User: The target is large ribosomal subunit protein eL27: MEKFLKPNKAVILLQGKYAGRKAVIVRAFDEGTRDRPYGHCLVAGISRYPKKVIRKDSAKKAGKKSRVKAFIKLVNYNHIMPTRYTLDEDLKDVVKDVVNADVLQARDKKVTARRTKARLAERFKTGKNRWFFTKLRF

The starting design is an 83-residue minibinder: SEEELIKRRKKRYRKIIKELKKIKKVLEKINPEFADPVQDLINYIKEMLKDDKVIARGKIDPEPALNLVKKIFKKSVKEALAQ

Here is the predicted structure of the unmutated complex.
């Protein structure tokens, strides 16, 4: 296993639709697979970041601000940048029902993204991992 | 040869580190939140340079990361000048 590319490691995507977005490694394939004979990983990331919740927000407003939109994607090791941060939320279970995580079919992608959304929203509400839930300013 | 490949890659990676350090110094002033990820990338490349087997395998290429950093840097400079 590559030293800096482990499950739960936070990374920044380098290209594609989600370039610049923060994601966490769910599963790594250091030696590749038959269909992808190169180092790659399954990442769960943030497509829409939550907003800051303040004390005077109503429960309805706080709930709305805490919404997270997530994505799940297979990415080449050359298309991610590792960071020092680790998300201590275990996301392995978001793909537990997927027969072949290396070939993420559209139905499985939708289900796993929904599970990921719920887990990340819950994590954001704890106030932990603030760096991960903050969009890079640029 | 493998030894020649390793030497060539190490030279290129050291060049990338030098460029990242220059960018980081400016980002610390104009977009400090991104300076930390750039330092993380510098540290990551330095760790790769310590292990010839990692360099020889070439599974991780830092050039795409440098390209994203350059893109973010150009955008950060434009925004700083517009203020």
């Amino acid at each position: 296993m590559e030293k800096f590319l482990k499950p739960n490691k936070a990374v920044i995507l380098l290209q594609g639709k989600y370039a610049g977005r923060k994601a966490v490694i769910v599963r790594a394939f250091d030696e590749g697979t038959r269909d992808r004979p190169y180092g790659h990983c399954l990442v769960a990331g943030i497509s829409r970041y939550p907003k800051k919740v303040i004390r005077k927000d109503s429960a309805k407003k706080a709930g709305k601000k805490s919404r997270v939109k997530a994505f799940i994607k297979l990415v080449n090791y050359n298309h991610i940048m590792p960071t020092r941060y680790t998300l201590d939320e275990d996301l392995k279970d978001v793909v537990k029902d997927v027969v072949n995580a290396d070939v993420l079919q559209a139905r499985d992608k939708k289900v796993t993204a929904r599970r990921t959304k719920a887990r990340l929203a819950e994590r954001f509400k704890t106030g932990k991992n603030r760096w991960f839930f903050t969009k890079l300013r640029f | 040869s493998e030894e020649e490949l390793i030497k060539r890659r190490k030279k290129r990676y050291r060049k990338i580190i030098k460029e990242l350090k220059k960018i980081k110094k400016v980002l610390e002033k104009i977009n400090p939140e991104f300076a930390d990820p750039v330092q993380d990338l510098i540290n990551y490349i330095k760790e790769m340079l310590k292990d010839d087997k990692v360099i020889a395998r070439g599974k991780i290429d830092p050039e795409p990361a440098l390209n994203l950093v350059k893109k973010i840097f150009k955008k950060s400079v434009k925004e700083a000048l517009a203020q």

How does it sit on the target?

Expert: The structures and mutation effects here are all computed predictions, not measurements. On the binder's second helix, Phe34 and Leu41 meet target Met81, Asp36 and Asp40 pair with target Arg84, and Tyr44 lies against target Phe4 and Pro82. A binder loop reaches target Tyr77 and Asn78, while the fourth helix covers target Leu14 and Phe138. Each mutant is compared with the baseline, the best design so far.

User: Binder Glu33 forms a salt bridge with target Arg137. What does Glu33Asn do?

Expert: It is predicted to be neutral, so Glu33 stays. Asn33 only grazes target Leu136, suggesting that the lost bridge contributes little.

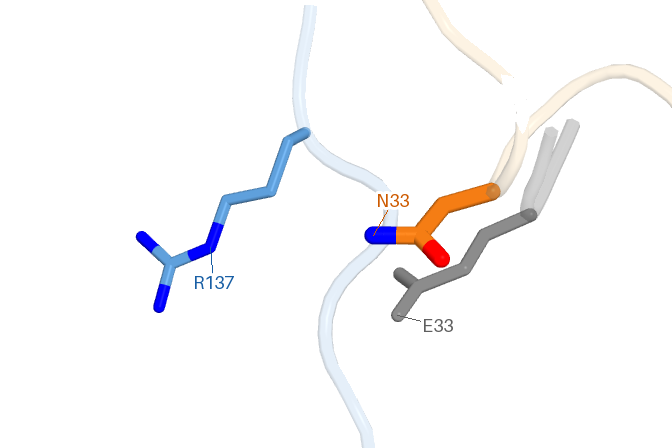
Glu33Asn beside target Arg137, with the old side chain gray, the new one orange and target residues blue. Throughout, dashed lines are the polar contacts of just the one model drawn; only those that persist from model to model count as bonds in the text.

User: What about Ile60Tyr, where the loop's isoleucine touches target Glu2, Leu5 and Tyr77?

Expert: This is expected to help greatly, and it becomes the baseline. Tyr60 rests against target Met1, Leu5 and Tyr77 and hydrogen-bonds to the backbone of target Ile80. The ring probably preserves nonpolar packing while its hydroxyl anchors the loop.

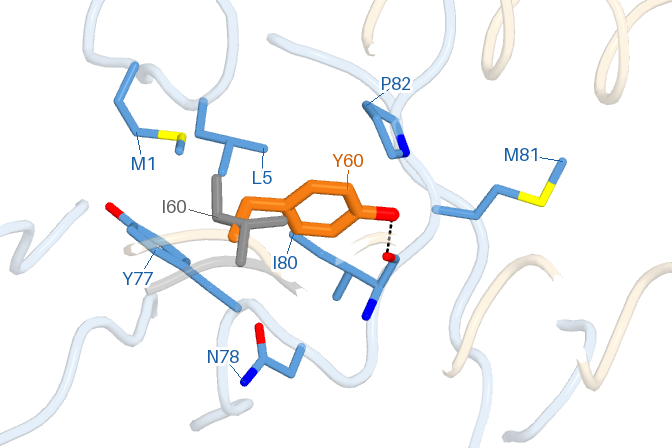
Ile60Tyr among target Met1, Leu5, Tyr77 and Ile80.

User: Binder Tyr44 contacts target Phe4 and Pro82, and binder Ile72 meets target Phe138. How do Tyr44Phe and Ile72Met fare together?

Expert: The pair is predicted to be beneficial, and both carry forward. Phe44 adds contacts with target Met1 and Leu5, while Met72 stays on target Phe138. Shedding a hydroxyl may suit the greasy patch around position 44, though this mutant cannot separate the two mutations.

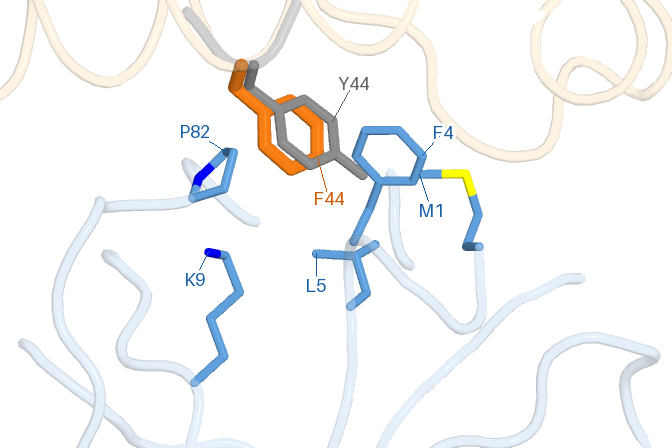
Tyr44Phe with target Met1, Phe4, Leu5 and Pro82.

User: Suppose those same contacts are offered polar side chains, with Phe44Arg and Met72Gln?

Expert: That is expected to hurt, and neither is kept. Gln72 still meets target Phe138, but Arg44 loses target Met1 and Leu5 and comes near target Lys9. Reduced packing and repulsion between positive charges are plausible causes.

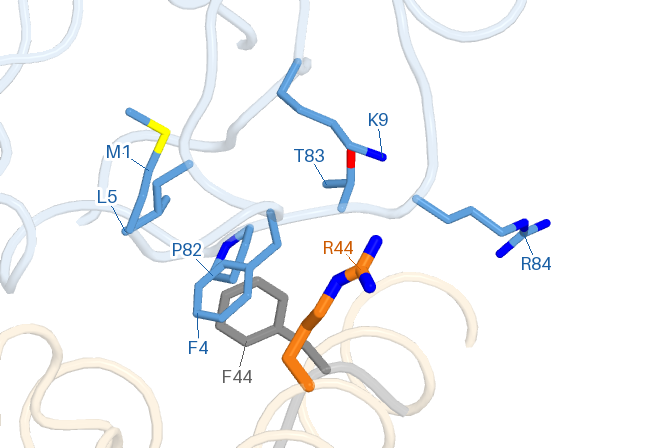
Phe44Arg near target Phe4, Lys9 and Pro82.

User: In the fourth helix, Ala65 brushes target Leu14 and Glu79 brushes target Phe138. What of Ala65Tyr with Glu79Trp?

Expert: The combination is predicted to be strongly deleterious. Tyr65 contacts target Tyr77 and Asn78, hydrogen-bonding to the former's backbone, and Trp79 lies on target Arg137 and Phe138. However, binder Leu41, Phe44 and Met48 each lose a contact, so the added bulk may unseat the second helix.

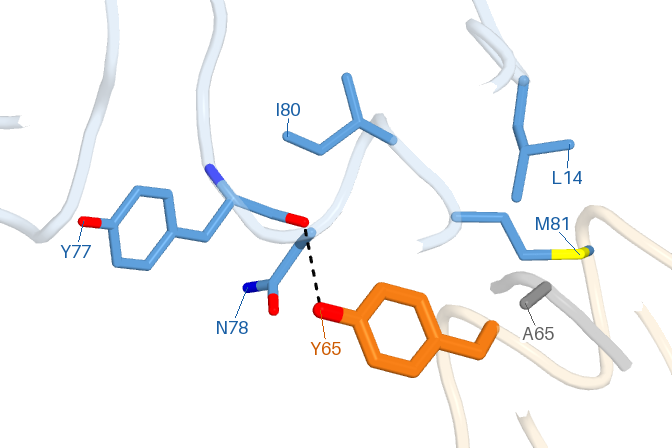
Ala65Tyr with target Leu14, Tyr77 and Asn78.

User: And Tyr60Glu with Glu79Met? In this baseline, Tyr60 touches target Met1, Tyr77 and Asn78 and bonds to target Ile80, while Glu79 skims target Phe138.

Expert: These are expected to hurt badly. Glu60 hydrogen-bonds to target Asn78 and His79, and Met79 leans on target Phe138. The new bonds probably cannot replace the ring's packing and backbone anchor, although either mutation could contribute.

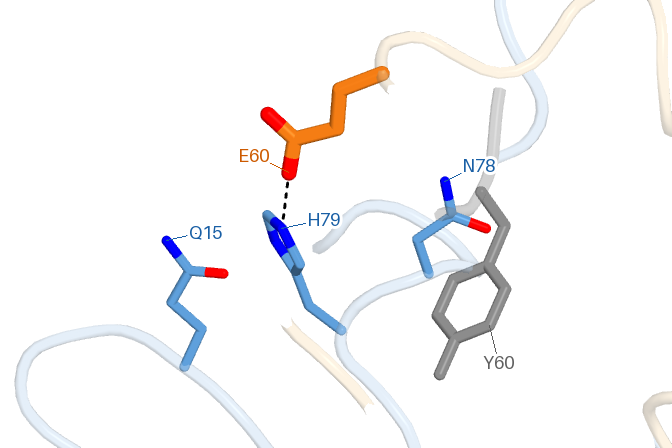
Tyr60Glu near target Gln15, Asn78 and His79, with the old binder laid onto the new pose.

User: Binder Met72 rests on target Phe138, while binder Lys75 has no consistent partner here. What happens with Met72Glu and Lys75Tyr?

Expert: Little change is predicted, and the baseline stands. Glu72 still reaches target Phe138, binder Phe73 joins it, and Tyr75 finds no lasting contact. Position 72 apparently need not be hydrophobic.

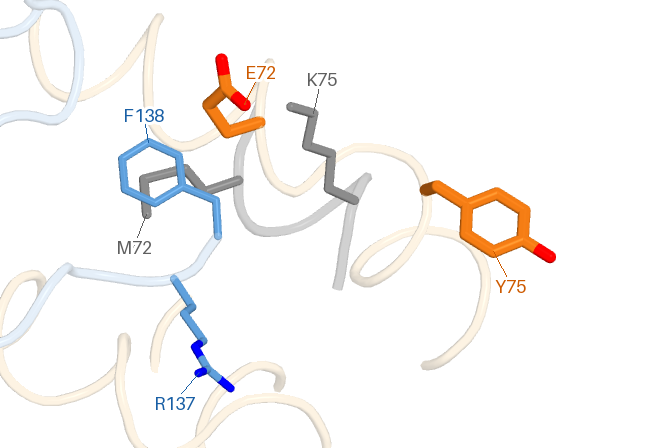
Met72Glu and Lys75Tyr near target Arg137 and Phe138.

User: How about Asp40Lys with Phe44Ile? Asp40 touches target Thr83 and holds target Arg84 by a salt bridge and a bond to its backbone; Phe44 covers target Met1, Phe4, Leu5 and Pro82.

Expert: A strongly deleterious effect is predicted. Lys40 remains against both target residues but loses the bridge and hydrogen bond, while Ile44 reaches only target Phe4 and Pro82. Charge reversal and a smaller hydrophobic side chain may both cost something.

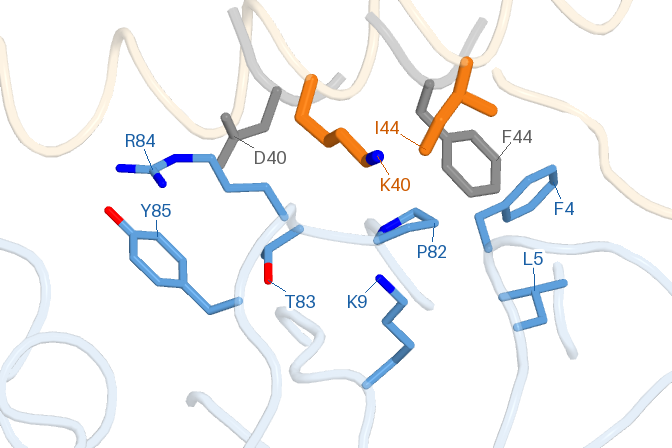
Phe44Ile and Asp40Lys with target Phe4, Pro82, Thr83 and Arg84.

User: Met48, on the second helix, touches target Phe4. What does Met48Tyr do?

Expert: It is expected to make little difference and is not adopted. Tyr48 keeps that contact and hydrogen-bonds to target Glu2, but binder Phe44 loses target Met1 and Leu5, perhaps cancelling the gain.

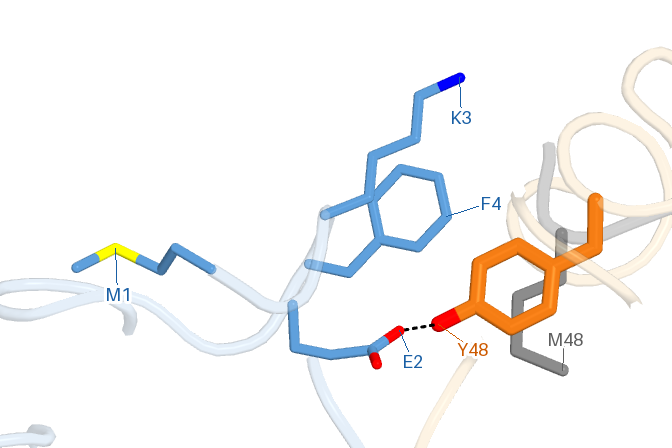
Met48Tyr beside target Glu2 and Phe4.

User: Binder Phe44 and Met48 share target Phe4. What if Phe44Tyr and Met48Ile are combined?

Expert: Together they are expected to hurt considerably. Tyr44 retains only target Phe4 and Pro82, and Ile48 has no stable partner. Thinner coverage of the target's N-terminal patch is a likely reason.

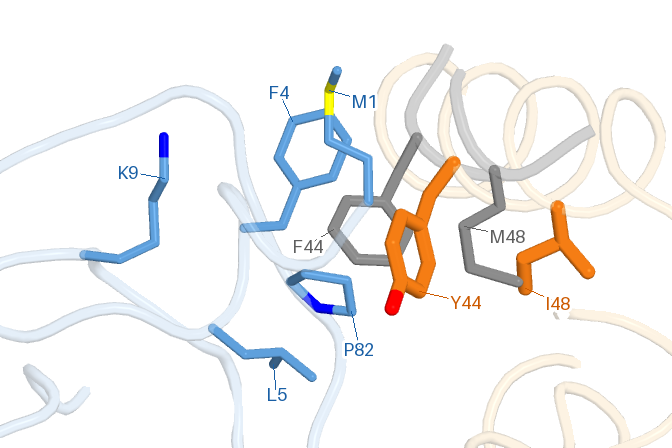
Phe44Tyr and Met48Ile with target Met1, Phe4, Leu5 and Pro82.

User: In the binder's loop, the backbone of Asp61 hydrogen-bonds to target Asn78. Does Asp61His matter?

Expert: The prediction is neutral, so Asp61 remains. His61 keeps the bond and adds packing against the same residue. A bond made by the backbone can plausibly tolerate different side chains.

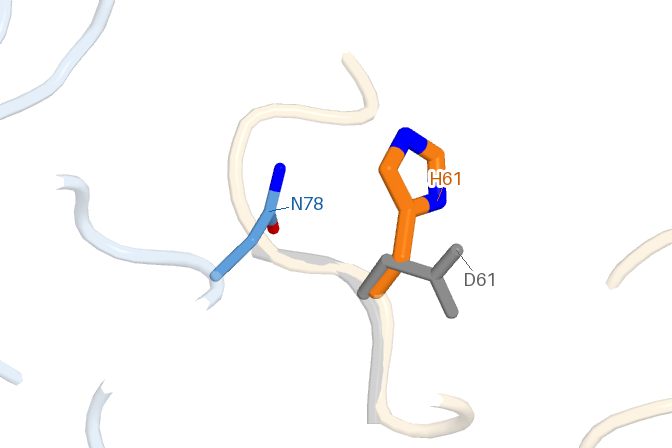
Asp61His beside target Asn78.

User: What about Met48Ile with Pro64Asn? Met48 meets target Phe4, and Pro64, in the fourth helix, just reaches target Asn78.

Expert: This mutant is predicted to be neutral, leaving the baseline unchanged. Ile48 loses its contact, while Asn64 settles against target Asn78. Unless Asn64 compensates, Met48Ile seems tolerated, which points to Phe44Tyr as the main liability when those two are paired.

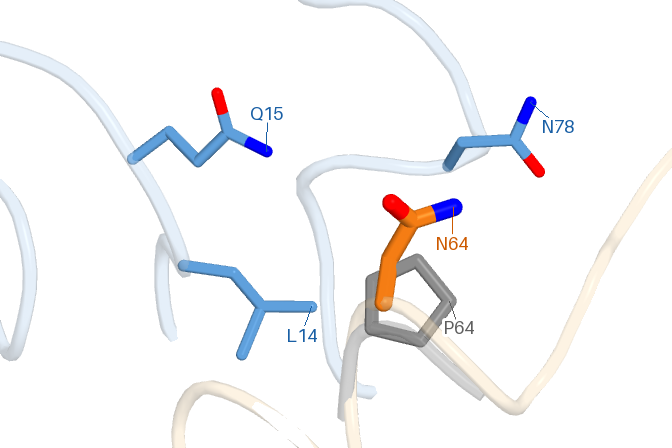
Pro64Asn with target Leu14, Gln15 and Asn78.

User: Take Phe44Pro with Ala65Lys, where Phe44 spans the N-terminal patch and target Pro82, and Ala65 grazes target Leu14.

Expert: They are predicted to be highly deleterious. Pro44 keeps only target Met1 and Phe4, while Lys65 contacts target Leu14 and Asn78 and bonds to the backbone of target Ile80. Proline removes the aromatic ring and may distort the helix, though lysine could share the blame.

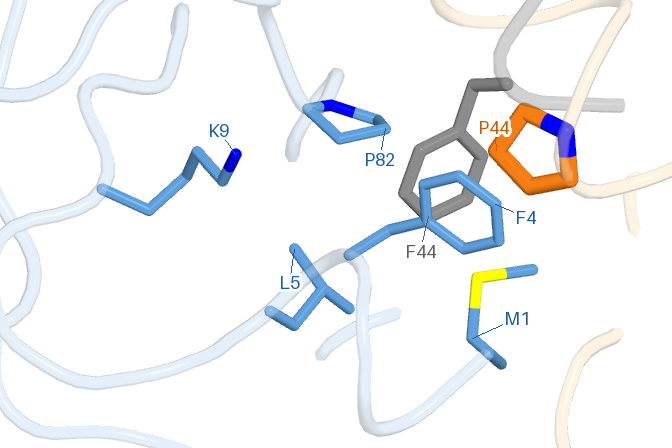
Phe44Pro among target Met1, Phe4, Leu5 and Pro82.

User: Binder Glu79 has only a glancing contact with target Phe138. What does Glu79Arg do alone?

Expert: It is expected to help, and it joins the baseline. Arg79 only skims target Arg137 and Phe138, so its own contacts do not explain the gain. Elsewhere, binder Asp36 gains a hydrogen bond to target Tyr85 and binder Lys59 a salt bridge to target Asp30, while some packing is lost.

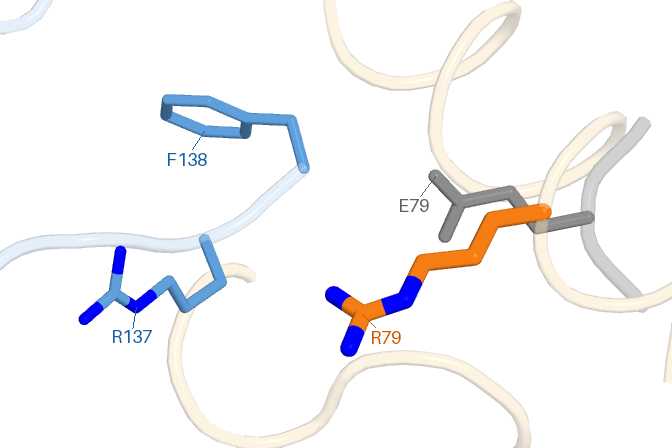
Glu79Arg near target Arg137 and Phe138.

User: And Tyr60Leu, given the tyrosine's contacts with target Met1, Tyr77, Asn78 and Ile80?

Expert: That is expected to hurt severely, so Tyr60 stays. Leu60 fits against target Met1, Leu5 and Tyr77 but offers no hydrogen bond to target Ile80. As with isoleucine, aliphatic packing seems a poor substitute for a ring bearing a hydroxyl.

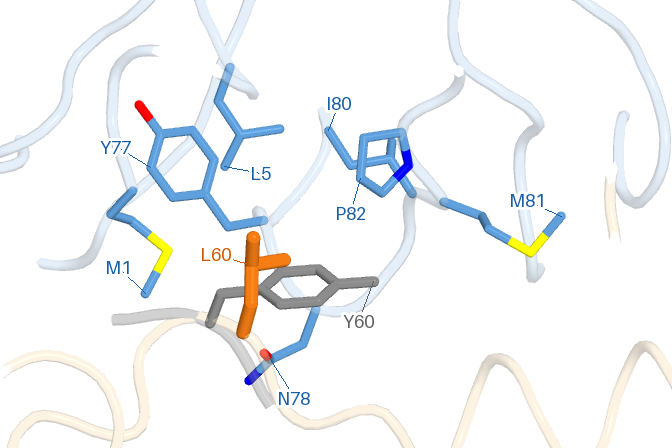
Tyr60Leu among target Met1, Leu5, Tyr77 and Ile80.

User: Leu68, in the fourth helix, lies against target Leu14. How does Leu68Lys fare?

Expert: A neutral result is predicted, and it is not carried forward. Lys68 keeps the contact, presumably through its carbon chain, and bonds to that residue's backbone. Lost packing at binder Ala65 may offset this.

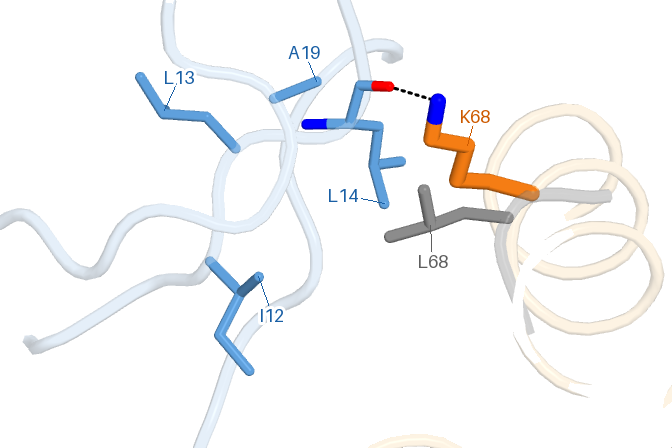
Leu68Lys beside target Ile12, Leu13 and Leu14.

User: Glu19, in the first helix, makes no persistent target contact. What about Glu19Gly?

Expert: No real effect is expected, and Glu19 is retained. Gly19 also lacks a partner, which probably explains the tolerance, even though glycine tends to weaken helices.

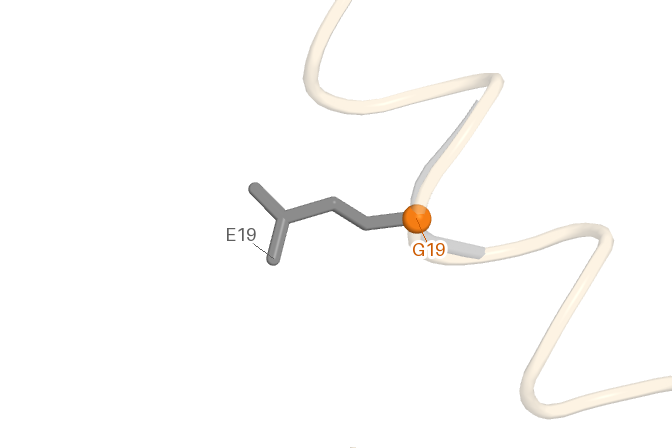
Glu19Gly, with no target residue close enough to draw.

User: Binder Glu33 now only brushes target Leu136. What does Glu33Arg change?

Expert: It is predicted to be neutral, and the baseline holds. Arg33 makes the same faint contact, suggesting that charge matters little at this edge.

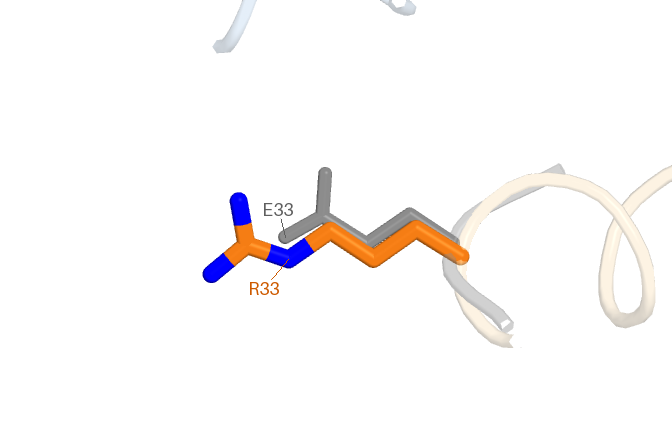
Glu33Arg, with no target residue near enough to show.

User: Which design comes out best overall, and what does this target want?

Expert: The best carries Tyr44Phe, Ile60Tyr, Ile72Met and Glu79Arg, and its predicted interface is confident and far better than the starting one. Its sequence is: SEEELIKRRKKRYRKIIKELKKIKKVLEKINPEFADPVQDLINFIKEMLKDDKVIARGKYDPEPALNLVKKMFKKSVKRALAQ

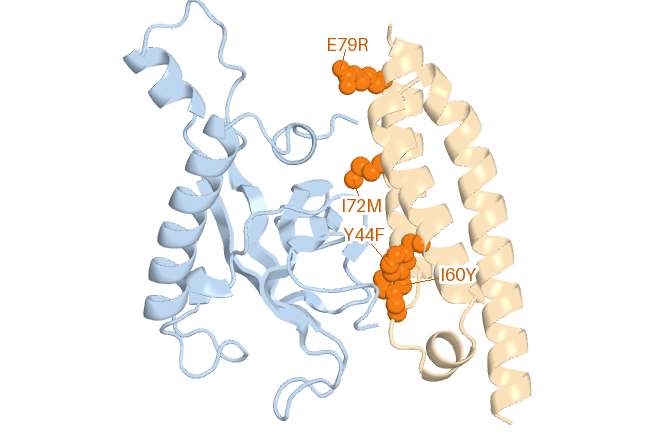
The whole final complex, with the target pale blue, the binder pale orange and side chains that differ from the start as orange spheres.

The predictions most clearly favor tyrosine at binder position 60, packing around target Tyr77 while bonding to the backbone of target Ile80. Paired mutations also support phenylalanine at 44, covering target Met1, Phe4, Leu5 and Pro82, and, less certainly, aspartate at 40 facing target Arg84. Arginine is favored over glutamate at 79, for unclear reasons. Binder positions 19, 33, 48, 61, 64, 68, 72 and 75 appear more forgiving.

The predictions disfavor replacing Tyr60 with an aliphatic or acidic residue, and they disfavor the mutants with a polar, smaller or helix-breaking residue at 44 or a large one at 65. Extra contacts at the edges are not expected to make up for disturbing the central ones.